# Redesigning a minibinder against a universal stress protein

The target is a universal stress protein from Thioalkalivibrio.

Target sequence: MAAYQRILVCLDLDPHCGQTLSRAARLAQACGARLEAIHVVEHHAPMDLDYGLGGLPGIELDLPALLKVARERLDGLMREAGLEETPREVLAGMAHLEIPRLAEERDVDLIVMGAHARRGLERLLGSTTRAVLNHAPCDVLAVRLEKQPQP

Starting binder: GEEELIEVVSNNFSKEEIKRLRKEVSDKIPPVYAFKLKDGSINILVIPEGKKLSSLPKIEDFDEFAEWIKKQ

Backbone model:
């Protein structure tokens, strides 16, 4: 049996995510696995409302527009990577909850995600990555890319 | 200190990087396989069920990693 059969790559749509995607795709090819891509649009929970400080529900809850923009960016990324036919989806929620839930729901056996450290921080793993590792129903490959020349 | 929950499968890490990685992988995370490739990328594979992987080569590029994983 191949090591992995269903790989879920989780993309932040940041400047480094194309490399994360490329690595997930190479693993899927090597293993003969199905590849699926997601992006989670994170927003504030409704009960984090601050009506008096301009934290109106509509400011961070124009969700349909955010989802549309995220879908367009994900589609573009997949096209640029030569992965136009690879299934993809944009979700709304908390990434550390949605990613493990989706992985379990779809029988994913490997999650691939970026493990980006913030600039000026000494951490190797981001907080979202650490939270996913604690809840994952399957193996996780966290990839930190730091030396790519960029424009 | 407990024994390594993190198994380092490459020689490209600095001592500082290993120390920080160990702190970031909490006591509750299953065994972790960590490798730094020639391109400088750090790759961390976490296996929640704690399965031991066989044949832990010194991995230098991602193609070597992909072939190793394919056989697990």

The structures and outcomes described here are all computed predictions, with nothing measured.

## Round 1: N43D and L45W

Taken together, the binder replacements N43D and L45W appear to disfavor predicted binding strongly. In strand 3, Asn43 hydrogen-bonds to target Arg23, and Asp turns this into a salt bridge. Leu45 rests on target Leu141, whereas Trp reaches target Tyr4 instead. The new contacts look reasonable, but the bulky indole may fit less well than leucine. The starting design remains the current lead.

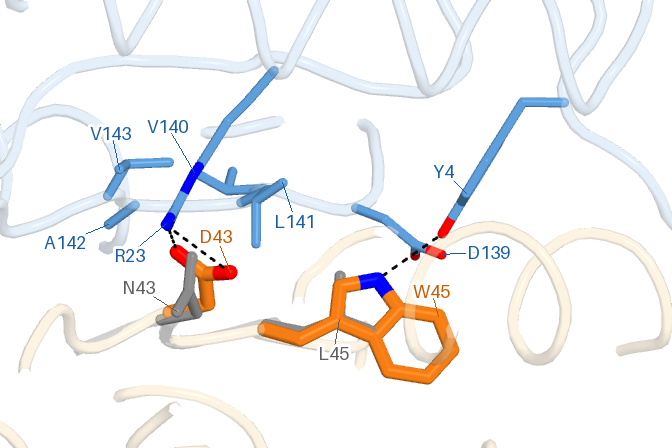
L45W and N43D, with old side chains gray, new ones orange, and target residues including Tyr4, Arg23 and Leu141 blue. Each close-up shows one of several predicted models, with close polar atoms joined by dashes; the text follows the consensus of the predictions, so the two can differ.

## Round 2: R20E and I42S

R20E and I42S, when placed in the current lead, leave predicted binding about where it was. Position 20 in helix 1 only grazes the target with either charge. Position 42 in strand 3 pairs with target Arg144 backbone to backbone, a bond that serine also makes. Neither replacement is kept.

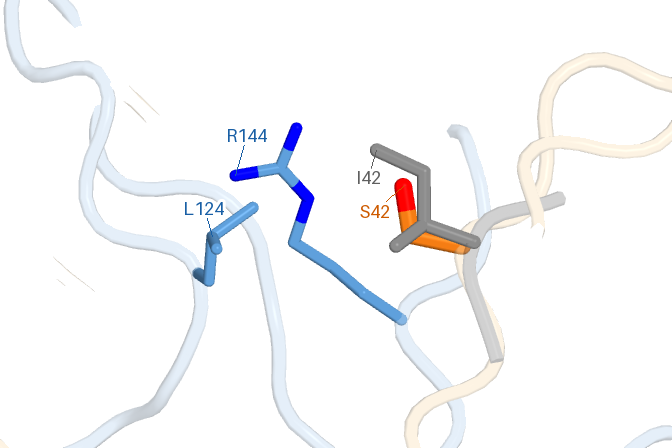
I42S beside target Leu124 and Arg144.

## Round 3: I42L and I69L

The I42L and I69L changes seem to hurt modelled binding, and both are dropped. Leu42 keeps the backbone bond, and Leu69 in helix 2 meets target Tyr4 and Leu27 as isoleucine does. Binder Phe65, however, loses touch with target Leu27, so altered side-chain branching may disturb the neighboring packing.

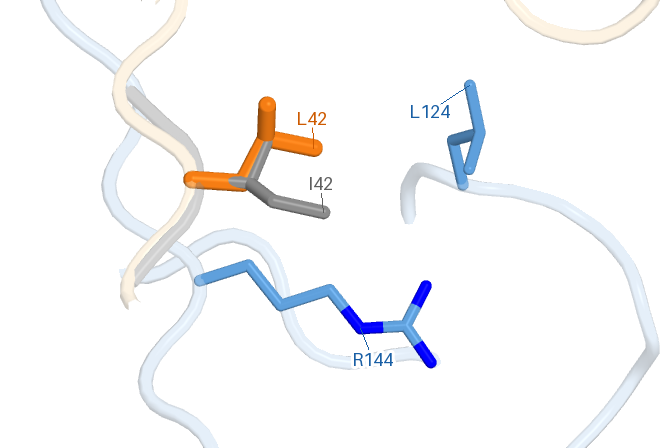
I42L near target Leu124 and Arg144.

## Round 4: L21E and I69N

As a pair, L21E and I69N appear to weaken predicted binding greatly, so the lead stands. Leu21 in helix 1 normally lies against target Leu124, and Ile69 against target Tyr4 and Leu27. The variant cannot be placed reliably on the target, leaving no new contacts to interpret. Putting polar groups into both hydrophobic patches is a plausible cause.

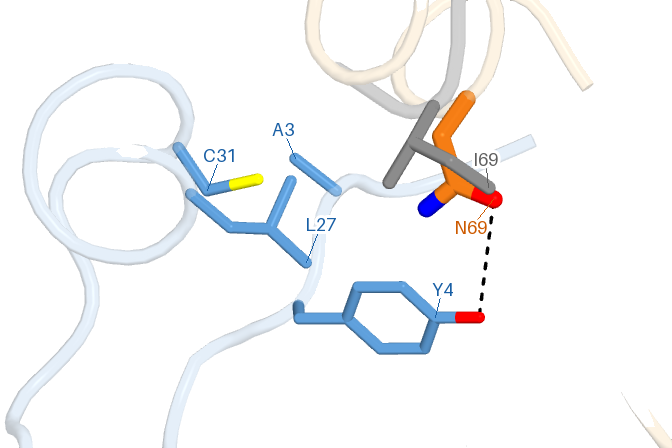
I69N with target Tyr4, Leu27 and Cys31.

## Round 5: E24A and D63P

Introducing E24A and D63P shifts computed binding sharply for the worse, and neither is retained. Glu24 in helix 1 lies along target Arg123 and Leu124 and hydrogen-bonds to the backbone of Leu124 and Leu125. Alanine offers only a backbone bond to target Arg130. In helix 2, Pro63 gives up aspartate's salt bridge to target Arg26. Either missing carboxylate could account for the decline.

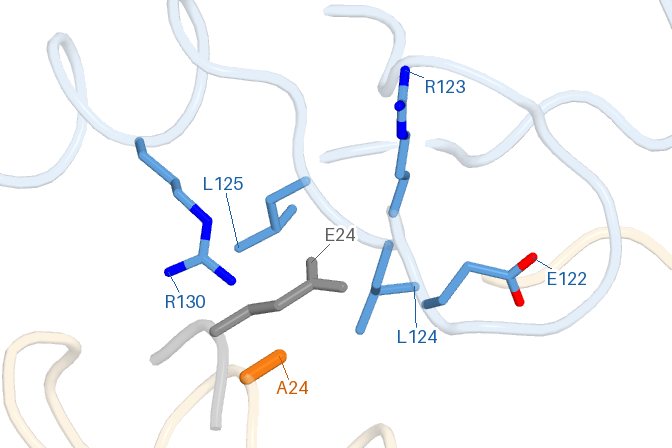
E24A beside target Arg123, Leu124, Leu125 and Arg130.

## Round 6: I47R and I69D

The I47R and I69D changes seem to hurt predicted binding badly and are discarded. Loop residue Ile47 touches target Asp139; arginine adds a salt bridge there and a hydrogen bond to target Tyr4. But Asp69 loses target Leu27, and binder Phe65 loses target Leu141. A charge in this hydrophobic patch probably costs more than the new polar contacts return.

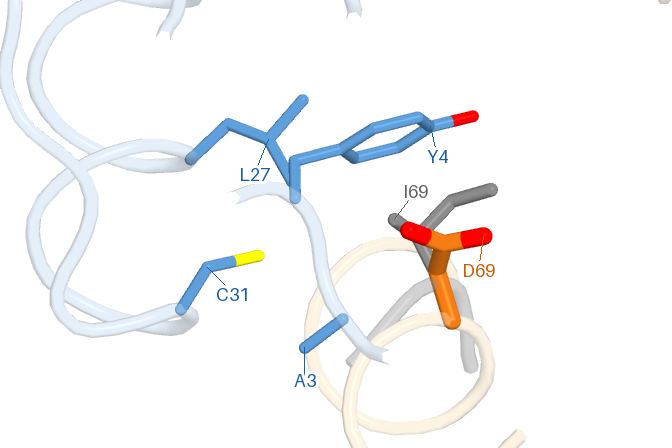
I69D among target Tyr4, Leu27 and Cys31.

## Round 7: V46F and P48Q

Taken together, V46F and P48Q appear to favor binding in the model. At the end of strand 3, Phe46 keeps valine's contact with target Leu133 and backbone bond to Val140, and also packs against Val140. In the following loop, Pro48 simply rests on target Cys138 and Asp139. Glutamine hydrogen-bonds to the Cys138 backbone and, through its own backbone, to Asp139, while binder Lys51 gains a salt bridge to that aspartate. Fuller packing and new polar bonds may both contribute. This becomes the current lead.

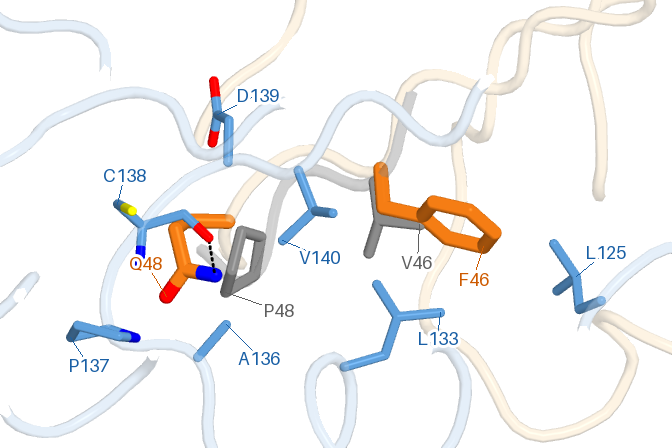
P48Q and V46F along target Leu133, Cys138, Asp139 and Val140.

## Round 8: I42T and Q48L

I42T and Q48L, placed in the new lead, shift predicted binding far downward and are not kept. Thr42 preserves the strand pairing. Leu48 still covers target Pro137 and Cys138, but its side chain cannot hydrogen-bond, and the binder's Lys51 salt bridge also disappears. Position 48 is therefore the likelier cause.

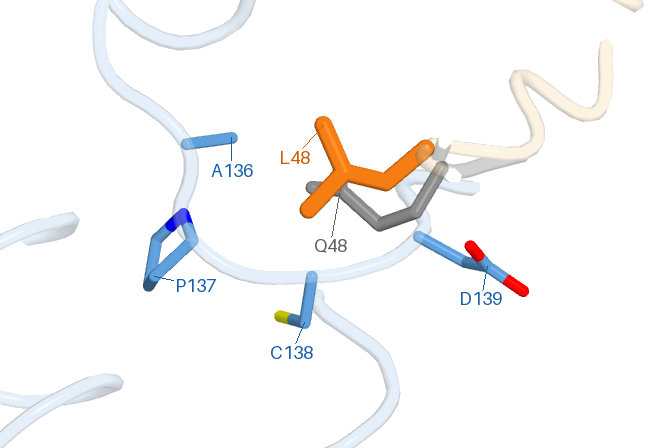
Q48L against target Pro137, Cys138 and Asp139.

## Round 9: N43A and F46H

The N43A and F46H changes seem to do little to predicted binding, and the lead is unchanged. Ala43 gives up the hydrogen bond to target Arg23, suggesting it is dispensable. His46 loses the packing against target Val140 but keeps the backbone bond and the contact with target Leu133, so a smaller ring may suffice.

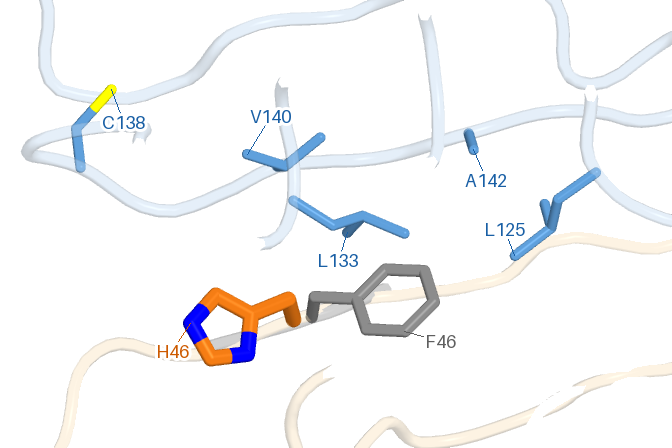
F46H near target Leu125, Leu133 and Val140.

## Round 10: K51Y and D63W

In combination, K51Y and D63W appear to disfavor modelled binding heavily, and both are dropped. Tyr51 makes no lasting contact where lysine pairs with target Asp139. Trp63 trades its predecessor's salt bridge for packing across target Arg23, Arg26 and Leu27, and the binder shifts position. Aromatic bulk seems a poor substitute for these charge pairs.

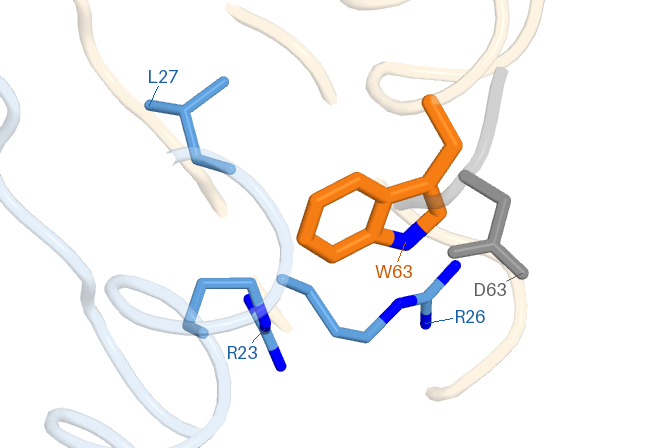
D63W with target Arg23, Arg26 and Leu27.

## Round 11: E24K and Q48N

Placing E24K and Q48N in the current lead shifts predicted binding unfavorably, so neither stays. Lys24 bonds to the backbone of target Glu122 but loses glutamate's hold on Leu124 and Leu125, plausibly because lysine cannot accept hydrogen bonds from backbone amides. Asn48 changes less, moving its side-chain bond from the backbone of target Cys138 to that of Pro137.

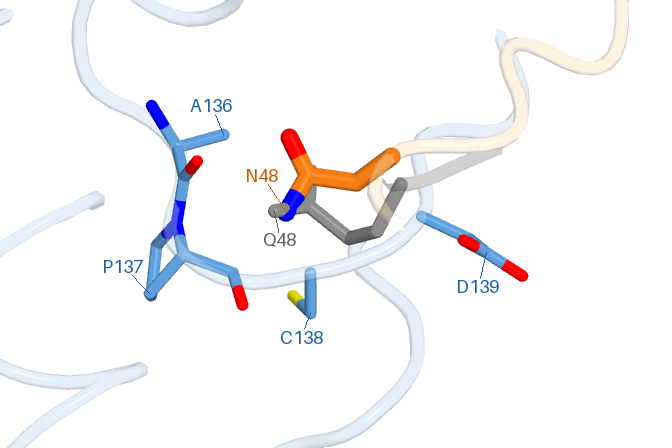
Q48N beside target Pro137, Cys138 and Asp139.

## Round 12: F62W and F65N

The F62W and F65N changes seem to hurt computed binding severely. Both phenylalanines project from helix 2 onto target Leu27 and Leu141. Trp62 keeps those leucines but loses target Arg23 and Arg26, while Asn65 has no stable partner. The hydrophobic patch is probably less well covered, and the lead keeps its phenylalanines.

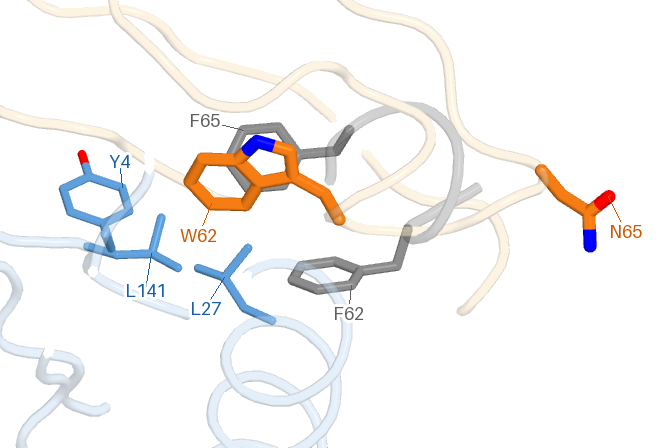
F62W and F65N near target Tyr4, Leu27 and Leu141, with the old binder laid onto the new pose.

## Round 13: F46P and Q48P

Together, F46P and Q48P appear to disfavor predicted binding strongly and are set aside. Pro46 still touches target Leu133 and Val140, but lacks an amide hydrogen and loses the backbone bond to Val140. Pro48 makes no steady contact, and the binder moves. Packing alone apparently cannot replace the hydrogen bonds along this edge.

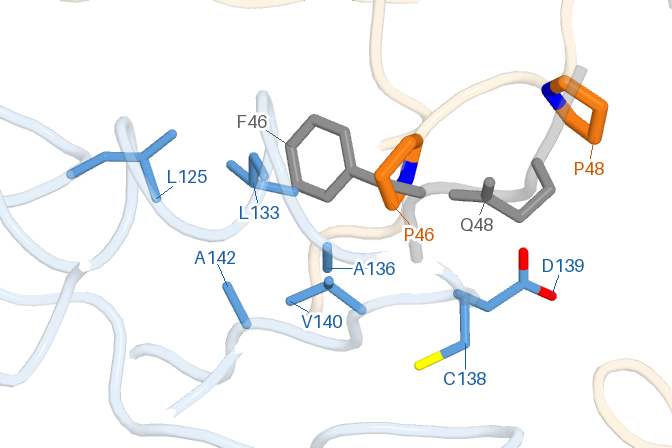
F46P and Q48P along target Leu133, Cys138, Asp139 and Val140.

## Round 14: N43A and Q48K

N43A and Q48K leave the current lead's expected binding about where it was and are not adopted. Ala43 again seems tolerated. Lys48 keeps glutamine's packing and bonds to the backbone of target Ala136 instead of Cys138. Binder Lys51 loses its salt bridge, as it does with Leu48, so a polar link from position 48 to the target backbone may matter more than that bridge.

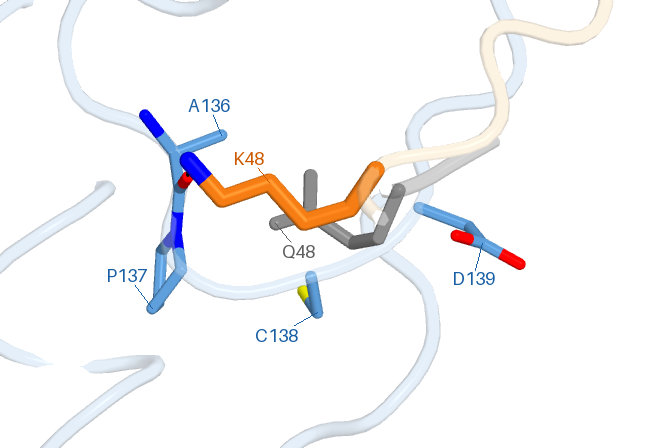
Q48K with target Ala136, Pro137, Cys138 and Asp139.

## Round 15: I47V and L53F

The I47V and L53F changes seem to help predicted binding. Val47 touches target Asp139 just as isoleucine does. Further along the loop, Leu53 has no consistent contact, whereas Phe53 reaches target Tyr4. This aromatic contact is the likelier source of the gain, though neither replacement is tested alone. Both pass into the current lead.

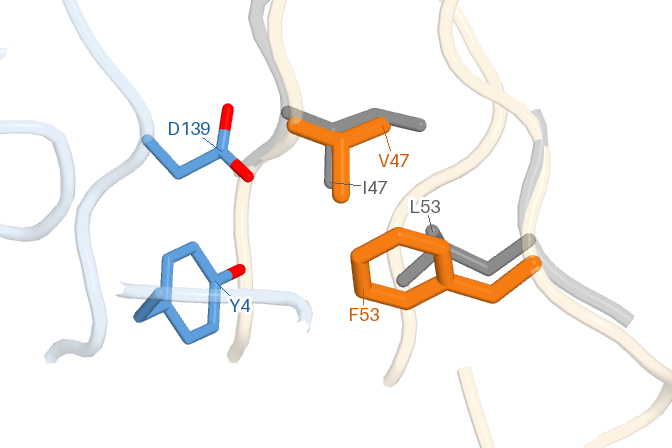
I47V and L53F beside target Tyr4 and Asp139.

## Round 16: I42S and K70A

Taken as a pair, I42S and K70A appear to disfavor modelled binding and are dropped. Ser42 keeps its backbone bond, and Ala70 in helix 2 retains lysine's contact with target Ala30 while adding Cys31. Elsewhere, binder Arg20 leaves target Leu124 and binder Phe46 gains target Leu125. These contacts do not clearly explain the decline.

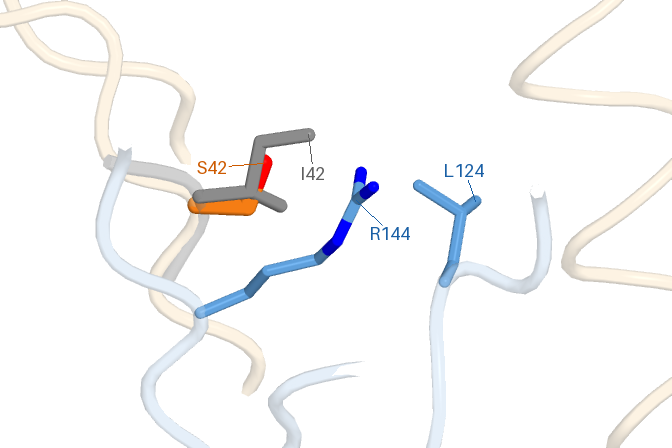
I42S next to target Leu124 and Arg144.

## Round 17: E3K and I69V

E3K and I69V, when placed in the current lead, leave predicted binding essentially unchanged. Loop position 3 has no persistent target contact either way. Val69 still meets target Tyr4 and Leu27, suggesting that a smaller beta-branched hydrophobe can stand in for isoleucine. Neither is carried forward.

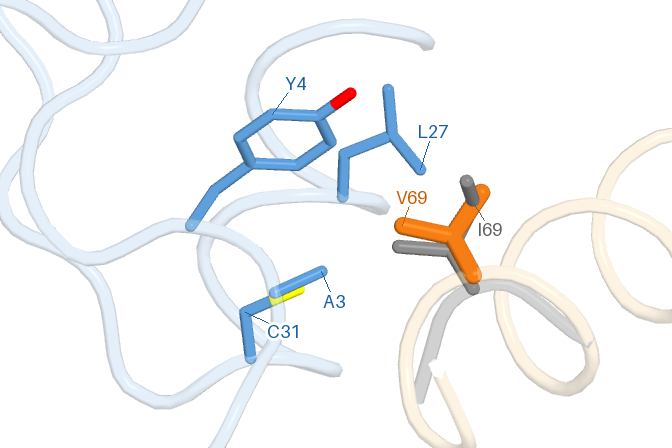
I69V among target Tyr4, Leu27 and Cys31.

## What the target wants

The best design comes from round 15. It carries V46F, I47V, P48Q and L53F, has a confidently modelled interface, and is predicted to bind far better than the start.

Final binder: GEEELIEVVSNNFSKEEIKRLRKEVSDKIPPVYAFKLKDGSINILFVQEGKKFSSLPKIEDFDEFAEWIKKQ

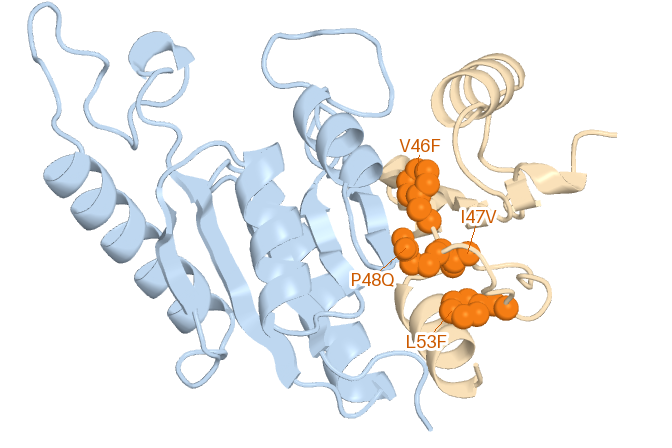
The final complex, with the target pale blue, the binder pale orange, and side chains that differ from the start as orange spheres.

The predictions favor a binder strand whose positions 42, 44 and 46 pair with the backbone of target Arg144, Ala142 and Val140. Along and beyond it, they favor leucine at 45, a ring at 46, and a long polar side chain at 48 that reaches the target backbone.

The target's patch of Tyr4, Leu27 and Leu141 is best served by hydrophobic binder residues: phenylalanines at 53, 62 and 65, and isoleucine or valine at 69. Binder Leu21 and Glu24 suit the loop around target Leu124, and binder Asp63 complements target Arg26.

The predictions argue against proline in the pairing strand, polar residues at 21, 65 or 69, loss of the acids at 24 and 63, and tryptophan at 45, 62 or 63. Since every replacement comes paired with another, these preferences for single positions remain inferences.